A binder for this GAF domain-containing protein, from an unclassified Nocardioides, faced a surface of mixed chemistry. Nonpolar side chains lay beside glycine-rich loops and both acidic and basic groups, so covering the site meant displacing water from atoms with very different needs.

Target sequence: MSSAGPAELVRACSDIRGLYGAAACSIARVTPEGDALRFVASDGAGATEIVGVRMGLGRGIAGFVALSGQPLAVGDVTRDARFARDVAESTDYVPAALLAVPLVDEAGDVTGVLSVLDPVRDDGASHLAGRSGTAAELAVLSVLGARLSVVLTATEREVGLATLAGDDELLAAIATLAAHRDRDAVRATIVGLARIVEEG

Starting minibinder, 79 residues: GSAKKTIQYPDGTTVTEEYRGRGVIIRPDLSANIEYEYDEDTNTVYIYDKEKDIRYAIEYEERRFAERMVKALRVFYKQ

Computed backbone of the complex, before any changes:
């Protein structure tokens, strides 16, 4: 079994995979353009192959979850037309079943999807019947997803800061603005831009 | 947002489930051959899976969640 992605997200995937006895656990984020998912972290089967994959929101169980904002449990992917088999085949692991929940920020917007592939149930209930027997499993995963939404945002901010630190021209420009921060217009511009970015 | 889901199976059996908060759970595995309709007055999304002969009625408490579901169905099924 393998893993790929930022360490904190991979740790969460590994813990969740262990909790569900699953073959894999993956996190995808909605791209800044808002038109696709990009897998950013995974633990288990296919992990190194899936991280970096981009999938349009009109595809896959994860795409449906991202658009609808609704958790899904799919007990048999061969019976669900939304499943993107070609993406799964490209990772050398095709699940039989999966759970997927949206990662939702405080504003209620979907920012990502948490997927758990081939979880093992202890209660003996059949996923193949297509009946709702997995409400508790999805509810727990959704609660875990709420925490992961915070971790996902923090990880994106950390990458953004690292990019800034490697851009000497941008750093110099920021330093120039900061040197004049006691001027009302300069200060208002800096604070206003930061608020706009943080608020989205 | 809360939602109430009613499922009608081919044998006439119906199941109603009520969901509170953000965890509205949408079973099922939908086939490629579905029809859907949105009743704005009741915030209810109707889905008919023609291959499985299963009918769903999902009544949402908040319009925005019903509209998200309709958007997802439109994208995936291009109706």

All structures and effects on binding described here were computed, and none was measured. Each design was compared with the parent sequence, the best found up to that point. Mutated positions belong to the binder, and the residues they contacted belong to the target.

## Design 1: positions 68 and 77

Mutating arginine 68 to tyrosine and tyrosine 77 to tryptophan gave far lower predicted affinity, with no reliable binding pose. In the parent's helix, Arg68 had rested on the target's Ser68 and hydrogen-bonded to the Gly108 backbone, while Tyr77 only grazed Arg82. Losing that bond or adding bulk could have been responsible.

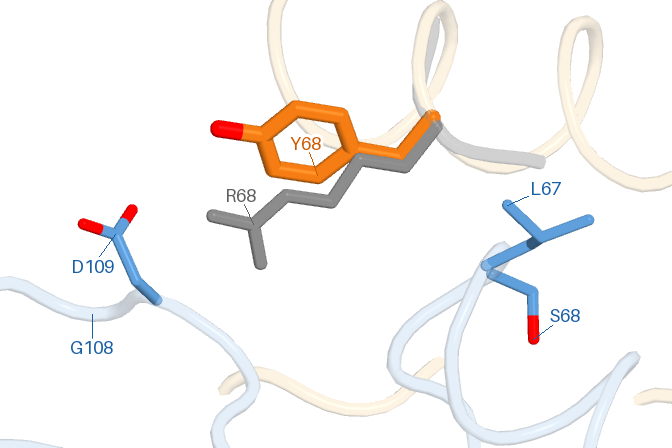
Arginine 68 to tyrosine, overlaid on the parent pose near target Ser68, Gly108 and Asp109, with the old side chain gray, the new one orange and target residues blue. In every panel, a dashed line is a polar contact in that particular model; the text goes by what most predictions agree on, which may be fewer bonds.

## Design 2: positions 69 and 72

The design carrying methionine 69 to proline and alanine 72 to arginine ranked far lower and could not be placed with confidence. Both helical residues had lain against the target's Phe64 and Ser68. Proline probably disturbed the helix, and arginine may have been too large for alanine's space.

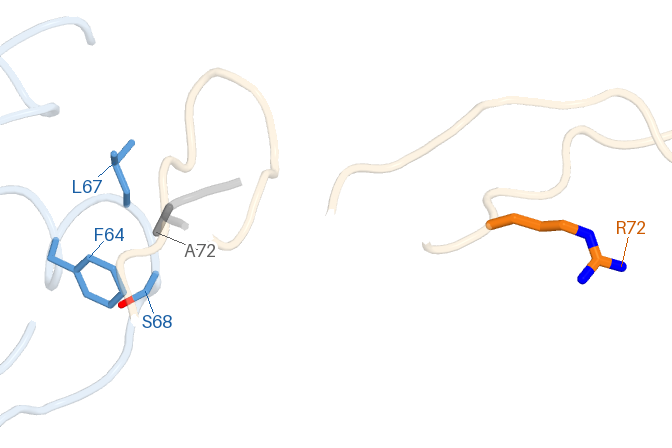
Alanine 72 to arginine, overlaid on the parent pose beside target Phe64, Leu67 and Ser68.

## Design 3: positions 17 and 21

Predicted affinity was lower with glutamate 17 to arginine and glycine 21 to aspartate. Neither the strand position 17 nor the loop position 21 made steady contact, before or after. The binder's Ile25 left Ala135 and Leu138, suggesting an indirect effect on its loop.

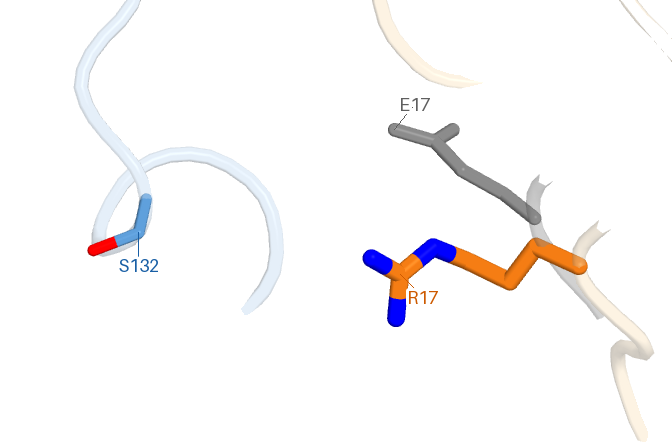
Glutamate 17 to arginine, shown with target Ser132.

## Design 4: positions 9 and 76

Tyrosine 9 to glutamine with phenylalanine 76 to leucine ranked far lower, leaving no dependable pose. Tyr9, on the first strand, had leaned on Arg131. Phe76 had reached from the helix to the Gly58–Gly60 loop, Gly63, Phe64, Leu67 and Arg82. Leucine plausibly filled this space poorly, although both rings were lost together.

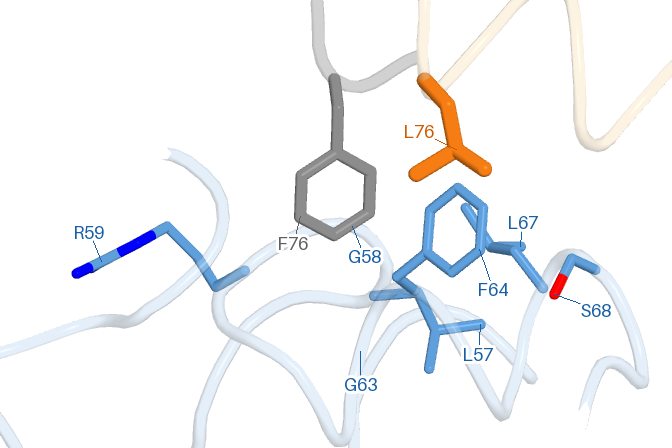
Phenylalanine 76 to leucine, shown with target Gly58, Arg59, Gly63, Phe64 and Leu67.

## Design 5: positions 25 and 52

With isoleucine 25 to tyrosine and lysine 52 to tyrosine, predicted affinity was far higher, and this design became the parent sequence. Both positions lay in loops. Tyr25 kept contact with Leu138 and exchanged Ala135 for Thr134. Tyr52 preserved the hydrogen bond to the Arg79 backbone and packed against that arginine, probably relieving the repulsion from lysine's positive charge. The binder's Asp11 and Thr13 also engaged Arg131, and its Tyr60 met Gln70. Neither mutation was tested alone.

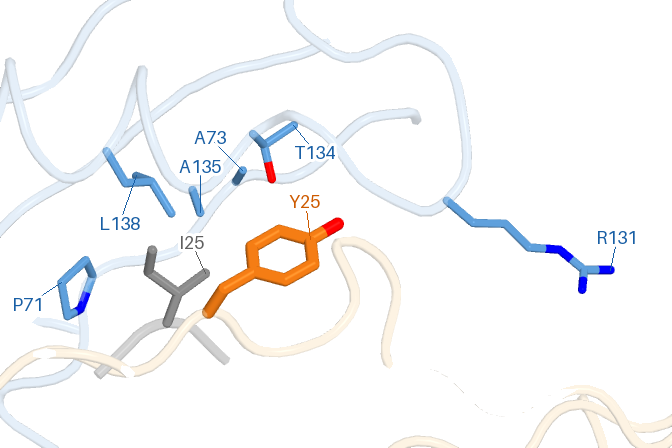
Isoleucine 25 to tyrosine, shown with target Thr134, Ala135 and Leu138.

## Design 6: positions 17 and 72

Glutamate 17 to asparagine and alanine 72 to serine produced a far lower ranking. Position 17 lost a marginal contact with Ser132, while Ser72 kept Leu67 and Ser68 but lost Phe64. The binder shifted, giving up its interactions with Arg131. A hydroxyl may have suited this largely nonpolar patch less well than alanine's methyl group.

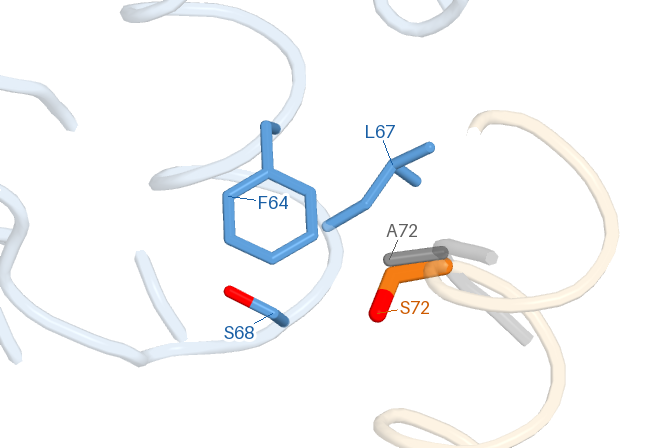
Alanine 72 to serine, beside target Phe64, Leu67 and Ser68.

## Design 7: positions 72 and 73

Predicted affinity was far lower for alanine 72 to proline with leucine 73 to arginine, and no credible pose emerged. Both original residues had touched Phe64. The pair put a helix breaker and a charge at this hydrophobic contact, and either could have disrupted it.

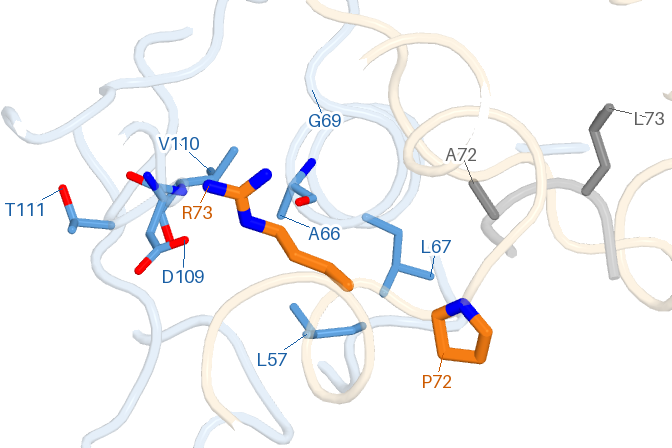
Alanine 72 to proline and leucine 73 to arginine, overlaid on the parent pose with target Leu57, Ala66 and Leu67.

## Design 8: positions 52 and 77

Combining tyrosine 52 to lysine with tyrosine 77 to phenylalanine ranked far lower. Lys52 still bonded to the Arg79 backbone but no longer packed against the residue, whereas Phe77 made firmer contact with Arg82. This pointed to the ring at 52, without excluding a role for the hydroxyl at 77.

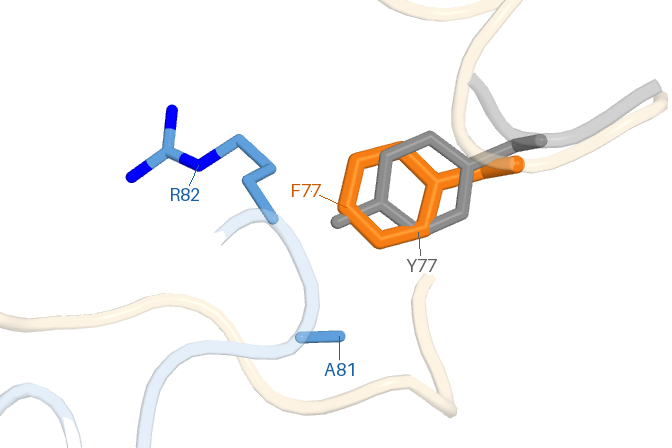
Tyrosine 77 to phenylalanine, near target Ala81 and Arg82.

## Design 9: positions 29 and 65

Aspartate 29 to glutamate with phenylalanine 65 to tyrosine ranked higher and became the parent sequence. In its loop, Asp29 had bonded to the Asp76 backbone but sat near the like charge of Asp80. The longer glutamate kept that bond, reached the Gly75 backbone and formed a salt bridge with Arg79. On the helix, Tyr65 brushed Ser68 and Gln70, where phenylalanine had made no steady contact. The binder's Arg27 also gained a bond to the Ala129 backbone, and its Arg68 paired with Asp109. Glutamate's reach seemed the likelier cause.

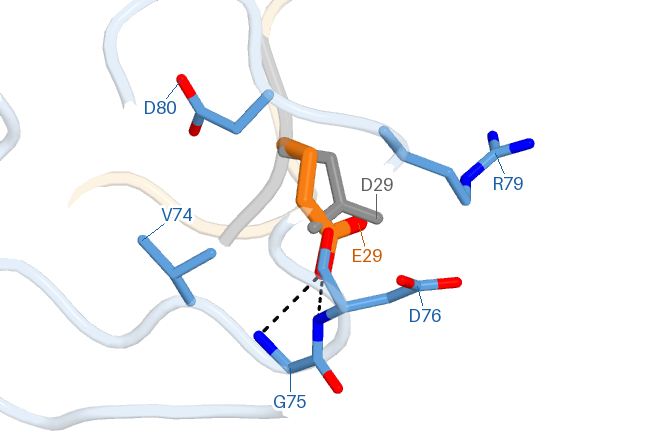
Aspartate 29 to glutamate, among target Gly75, Asp76, Arg79 and Asp80.

## Design 10: positions 13 and 20

Predicted affinity was essentially unchanged by threonine 13 to serine and arginine 20 to lysine, so the parent was retained. On the second strand, Ser13 hydrogen-bonded to Arg131, which threonine had only skimmed in this parent. Position 20 remained without steady contact. The added bond brought no evident benefit.

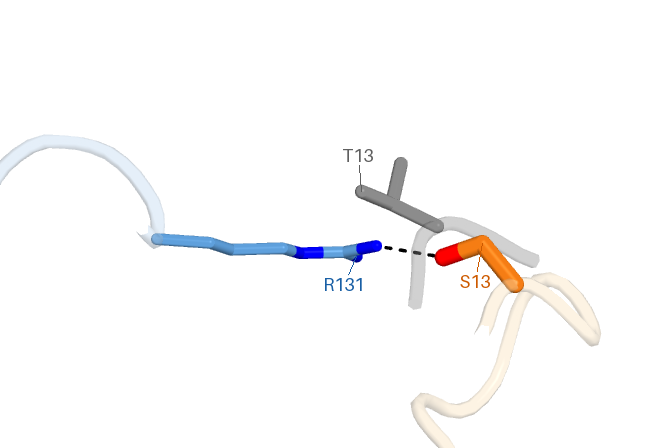
Threonine 13 to serine, beside target Arg131.

## Design 11: positions 29 and 52

Glutamate 29 to glycine and tyrosine 52 to arginine lowered predicted affinity. Glycine gave up the salt bridge and the bonds to Gly75 and Asp76. Arg52 kept its backbone bond and packing at Arg79 but brought a positive charge close. Both mutations presumably worsened the electrostatics around that target arginine.

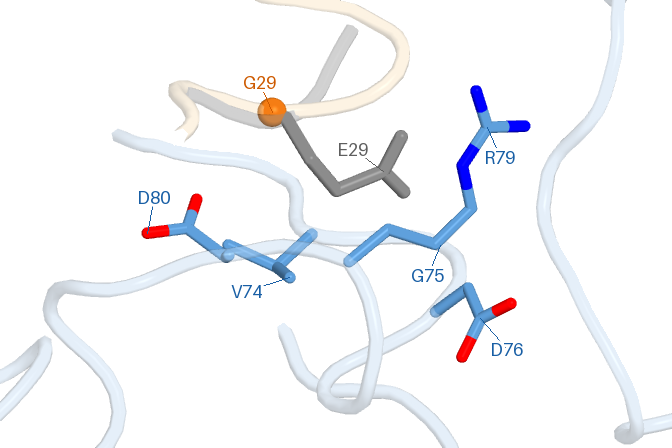
Glutamate 29 to glycine, with target Gly75, Asp76, Arg79 and Asp80.

## Design 12: positions 52 and 64

A lower ranking followed tyrosine 52 to asparagine and arginine 64 to serine. Asn52 no longer held Arg79, and the helical Ser64 lost arginine's bond to the Ala107 backbone. Both replacements were apparently too short. The binder's Arg27, Leu30 and Arg68 also lost polar interactions.

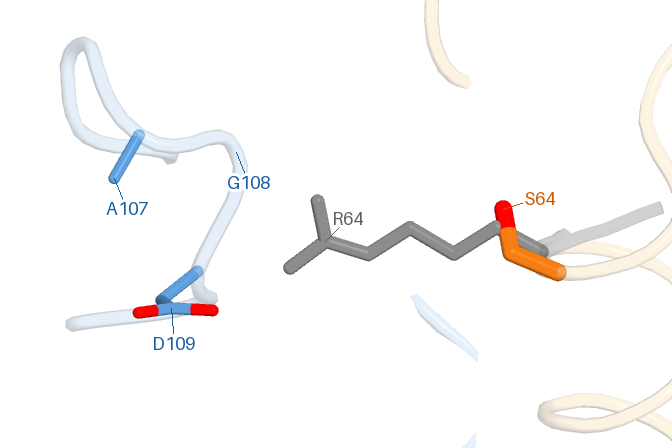
Arginine 64 to serine, near target Ala107, Gly108 and Asp109.

## Design 13: positions 25 and 76

Tyrosine 25 to valine with phenylalanine 76 to tyrosine ranked level with the parent, which was kept. Tyr25 had by then settled against Pro71 and Leu72, whereas valine touched Ala73 and Leu138. Tyr76 preserved most of the ring's packing and added hydrogen bonds to the backbone of Leu57, Arg59, Gly60 and Phe64. Either both mutations were tolerated or their effects cancelled.

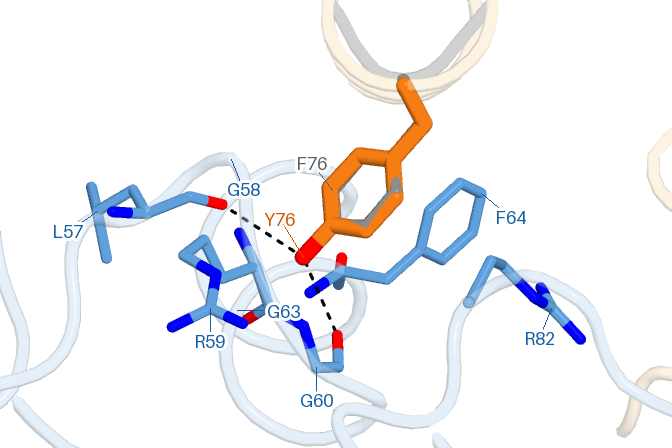
Phenylalanine 76 to tyrosine, among target Leu57, Arg59, Gly60 and Phe64.

## Design 14: positions 29 and 76

For glutamate 29 to tyrosine with phenylalanine 76 to asparagine, predicted affinity was far lower and the pose was unresolved. The pair removed both the carboxylate that met Arg79 and the ring beside Phe64 and Leu67. As with leucine, a smaller, nonaromatic side chain at 76 probably left that space underfilled.

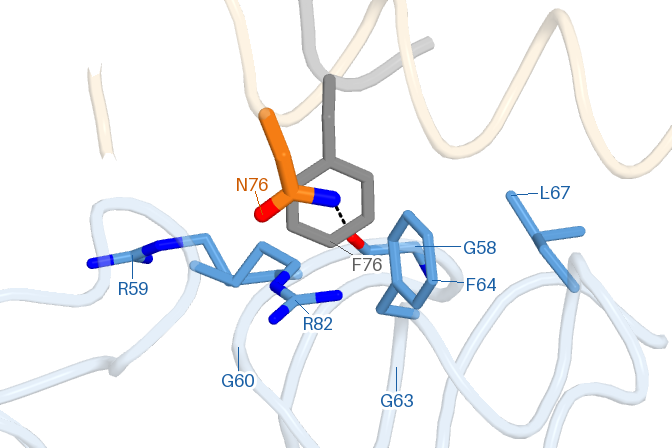
Phenylalanine 76 to asparagine, with target Gly58, Gly60, Phe64, Leu67 and Arg82.

## Design 15: positions 64 and 75

Arginine 64 to asparagine and valine 75 to alanine left the ranking about the same, and the parent stood. Asn64 lost the bond to Ala107, and the helical Ala75 only grazed Leu67, which valine had packed against. Both contacts thus appeared dispensable, implicating position 52 in design 12.

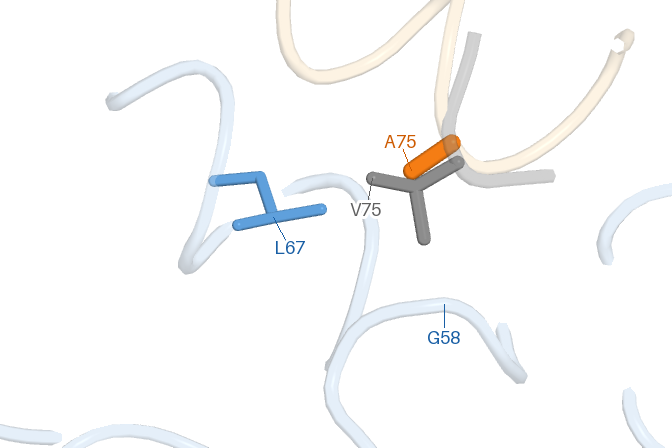
Valine 75 to alanine, near target Gly58 and Leu67.

## Design 16: positions 29 and 64

Predicted affinity was lower after mutating glutamate 29 to tryptophan and arginine 64 to lysine. Tryptophan retained the packing and the Asp76 backbone bond, but lost the Gly75 bond and the salt bridge. Lys64 made no steady contact, and the binder's Arg27 released Leu128 and Ala129. Since position 64 had tolerated asparagine, the missing carboxylate was the likelier explanation.

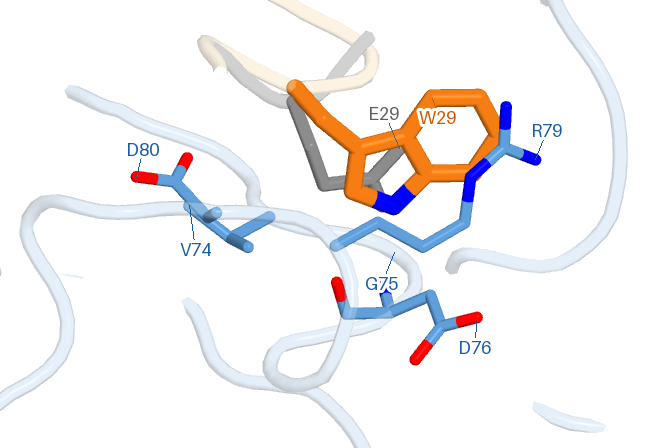
Glutamate 29 to tryptophan, among target Gly75, Asp76, Arg79 and Asp80.

## Design 17: positions 13 and 29

Threonine 13 to glycine with glutamate 29 to phenylalanine ranked lower. Phe29 lay against Arg79 and Asp80 without glutamate's polar bonds, again suggesting that bulk could not replace charge. Gly13 lost only a faint contact with Arg131, though it may also have loosened its strand.

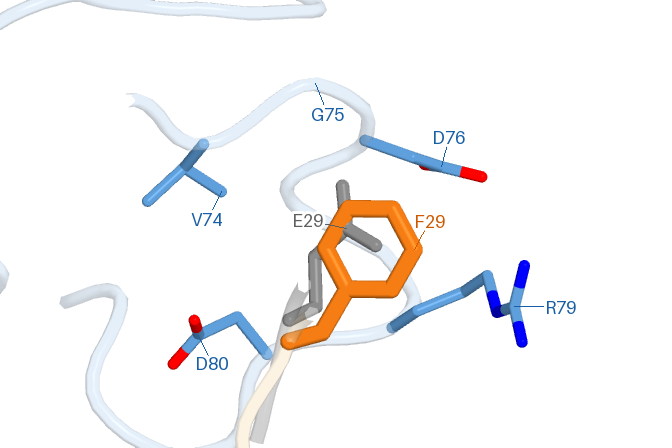
Glutamate 29 to phenylalanine, beside target Asp76, Arg79 and Asp80.

## Design 18: positions 30 and 52

Leucine 30 to tyrosine and tyrosine 52 to tryptophan gave lower predicted affinity. In its loop, Tyr30 kept the contacts with Ala81 and Arg82, but its backbone lost the bond to Asp80. Trp52 packed on Arg79 without tyrosine's hydrogen bond, and the binder's Asp11 lost its salt bridge to Arg131. The larger rings may have disturbed the fit of these loops.

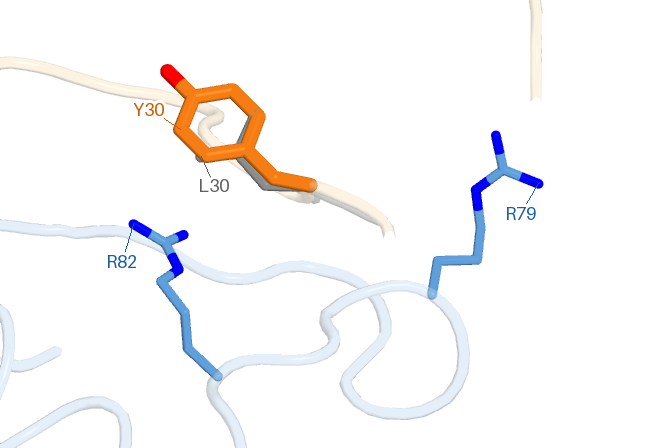
Leucine 30 to tyrosine, near target Arg79 and Arg82.

## What the predictions favored

Design 9 was the best overall, ranking far higher than the start with a confidently modelled interface. It carried isoleucine 25 to tyrosine, aspartate 29 to glutamate, lysine 52 to tyrosine and phenylalanine 65 to tyrosine.

Final sequence: GSAKKTIQYPDGTTVTEEYRGRGVYIRPELSANIEYEYDEDTNTVYIYDKEYDIRYAIEYEERRYAERMVKALRVFYKQ

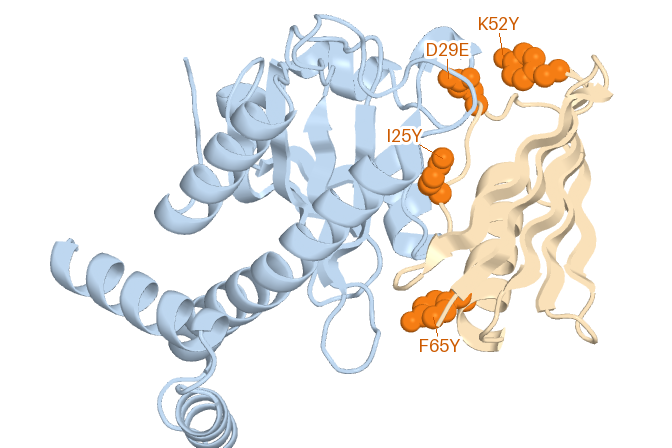
The final complex, with the target pale blue, the binder pale orange and side chains differing from the start as orange spheres.

Because mutations came in pairs, preferences at single positions remained inferences. Against the target's Phe64, Leu67 and Ser68, the predictions favored an intact binder helix, with a small nonpolar residue at 72, hydrophobic residues at 69 and 73, and phenylalanine or tyrosine at 76. Around the target's Arg79, they favored glutamate at 29 for charge and reach, tyrosine at 52 for packing and hydrogen bonding, and leucine at 30. The binder's Tyr9 and Asp11 on Arg131, Arg27 along the Leu128–Gly130 backbone and Arg68 at Gly108 and Asp109 extended the interface, while positions 13, 25, 64 and 75 accepted some variation.

The predictions argued against proline in the helix, polar or charged residues at 72 and 73, a nonaromatic residue at 76, loss of the carboxylate at 29, and a positive charge beside the target's Arg79.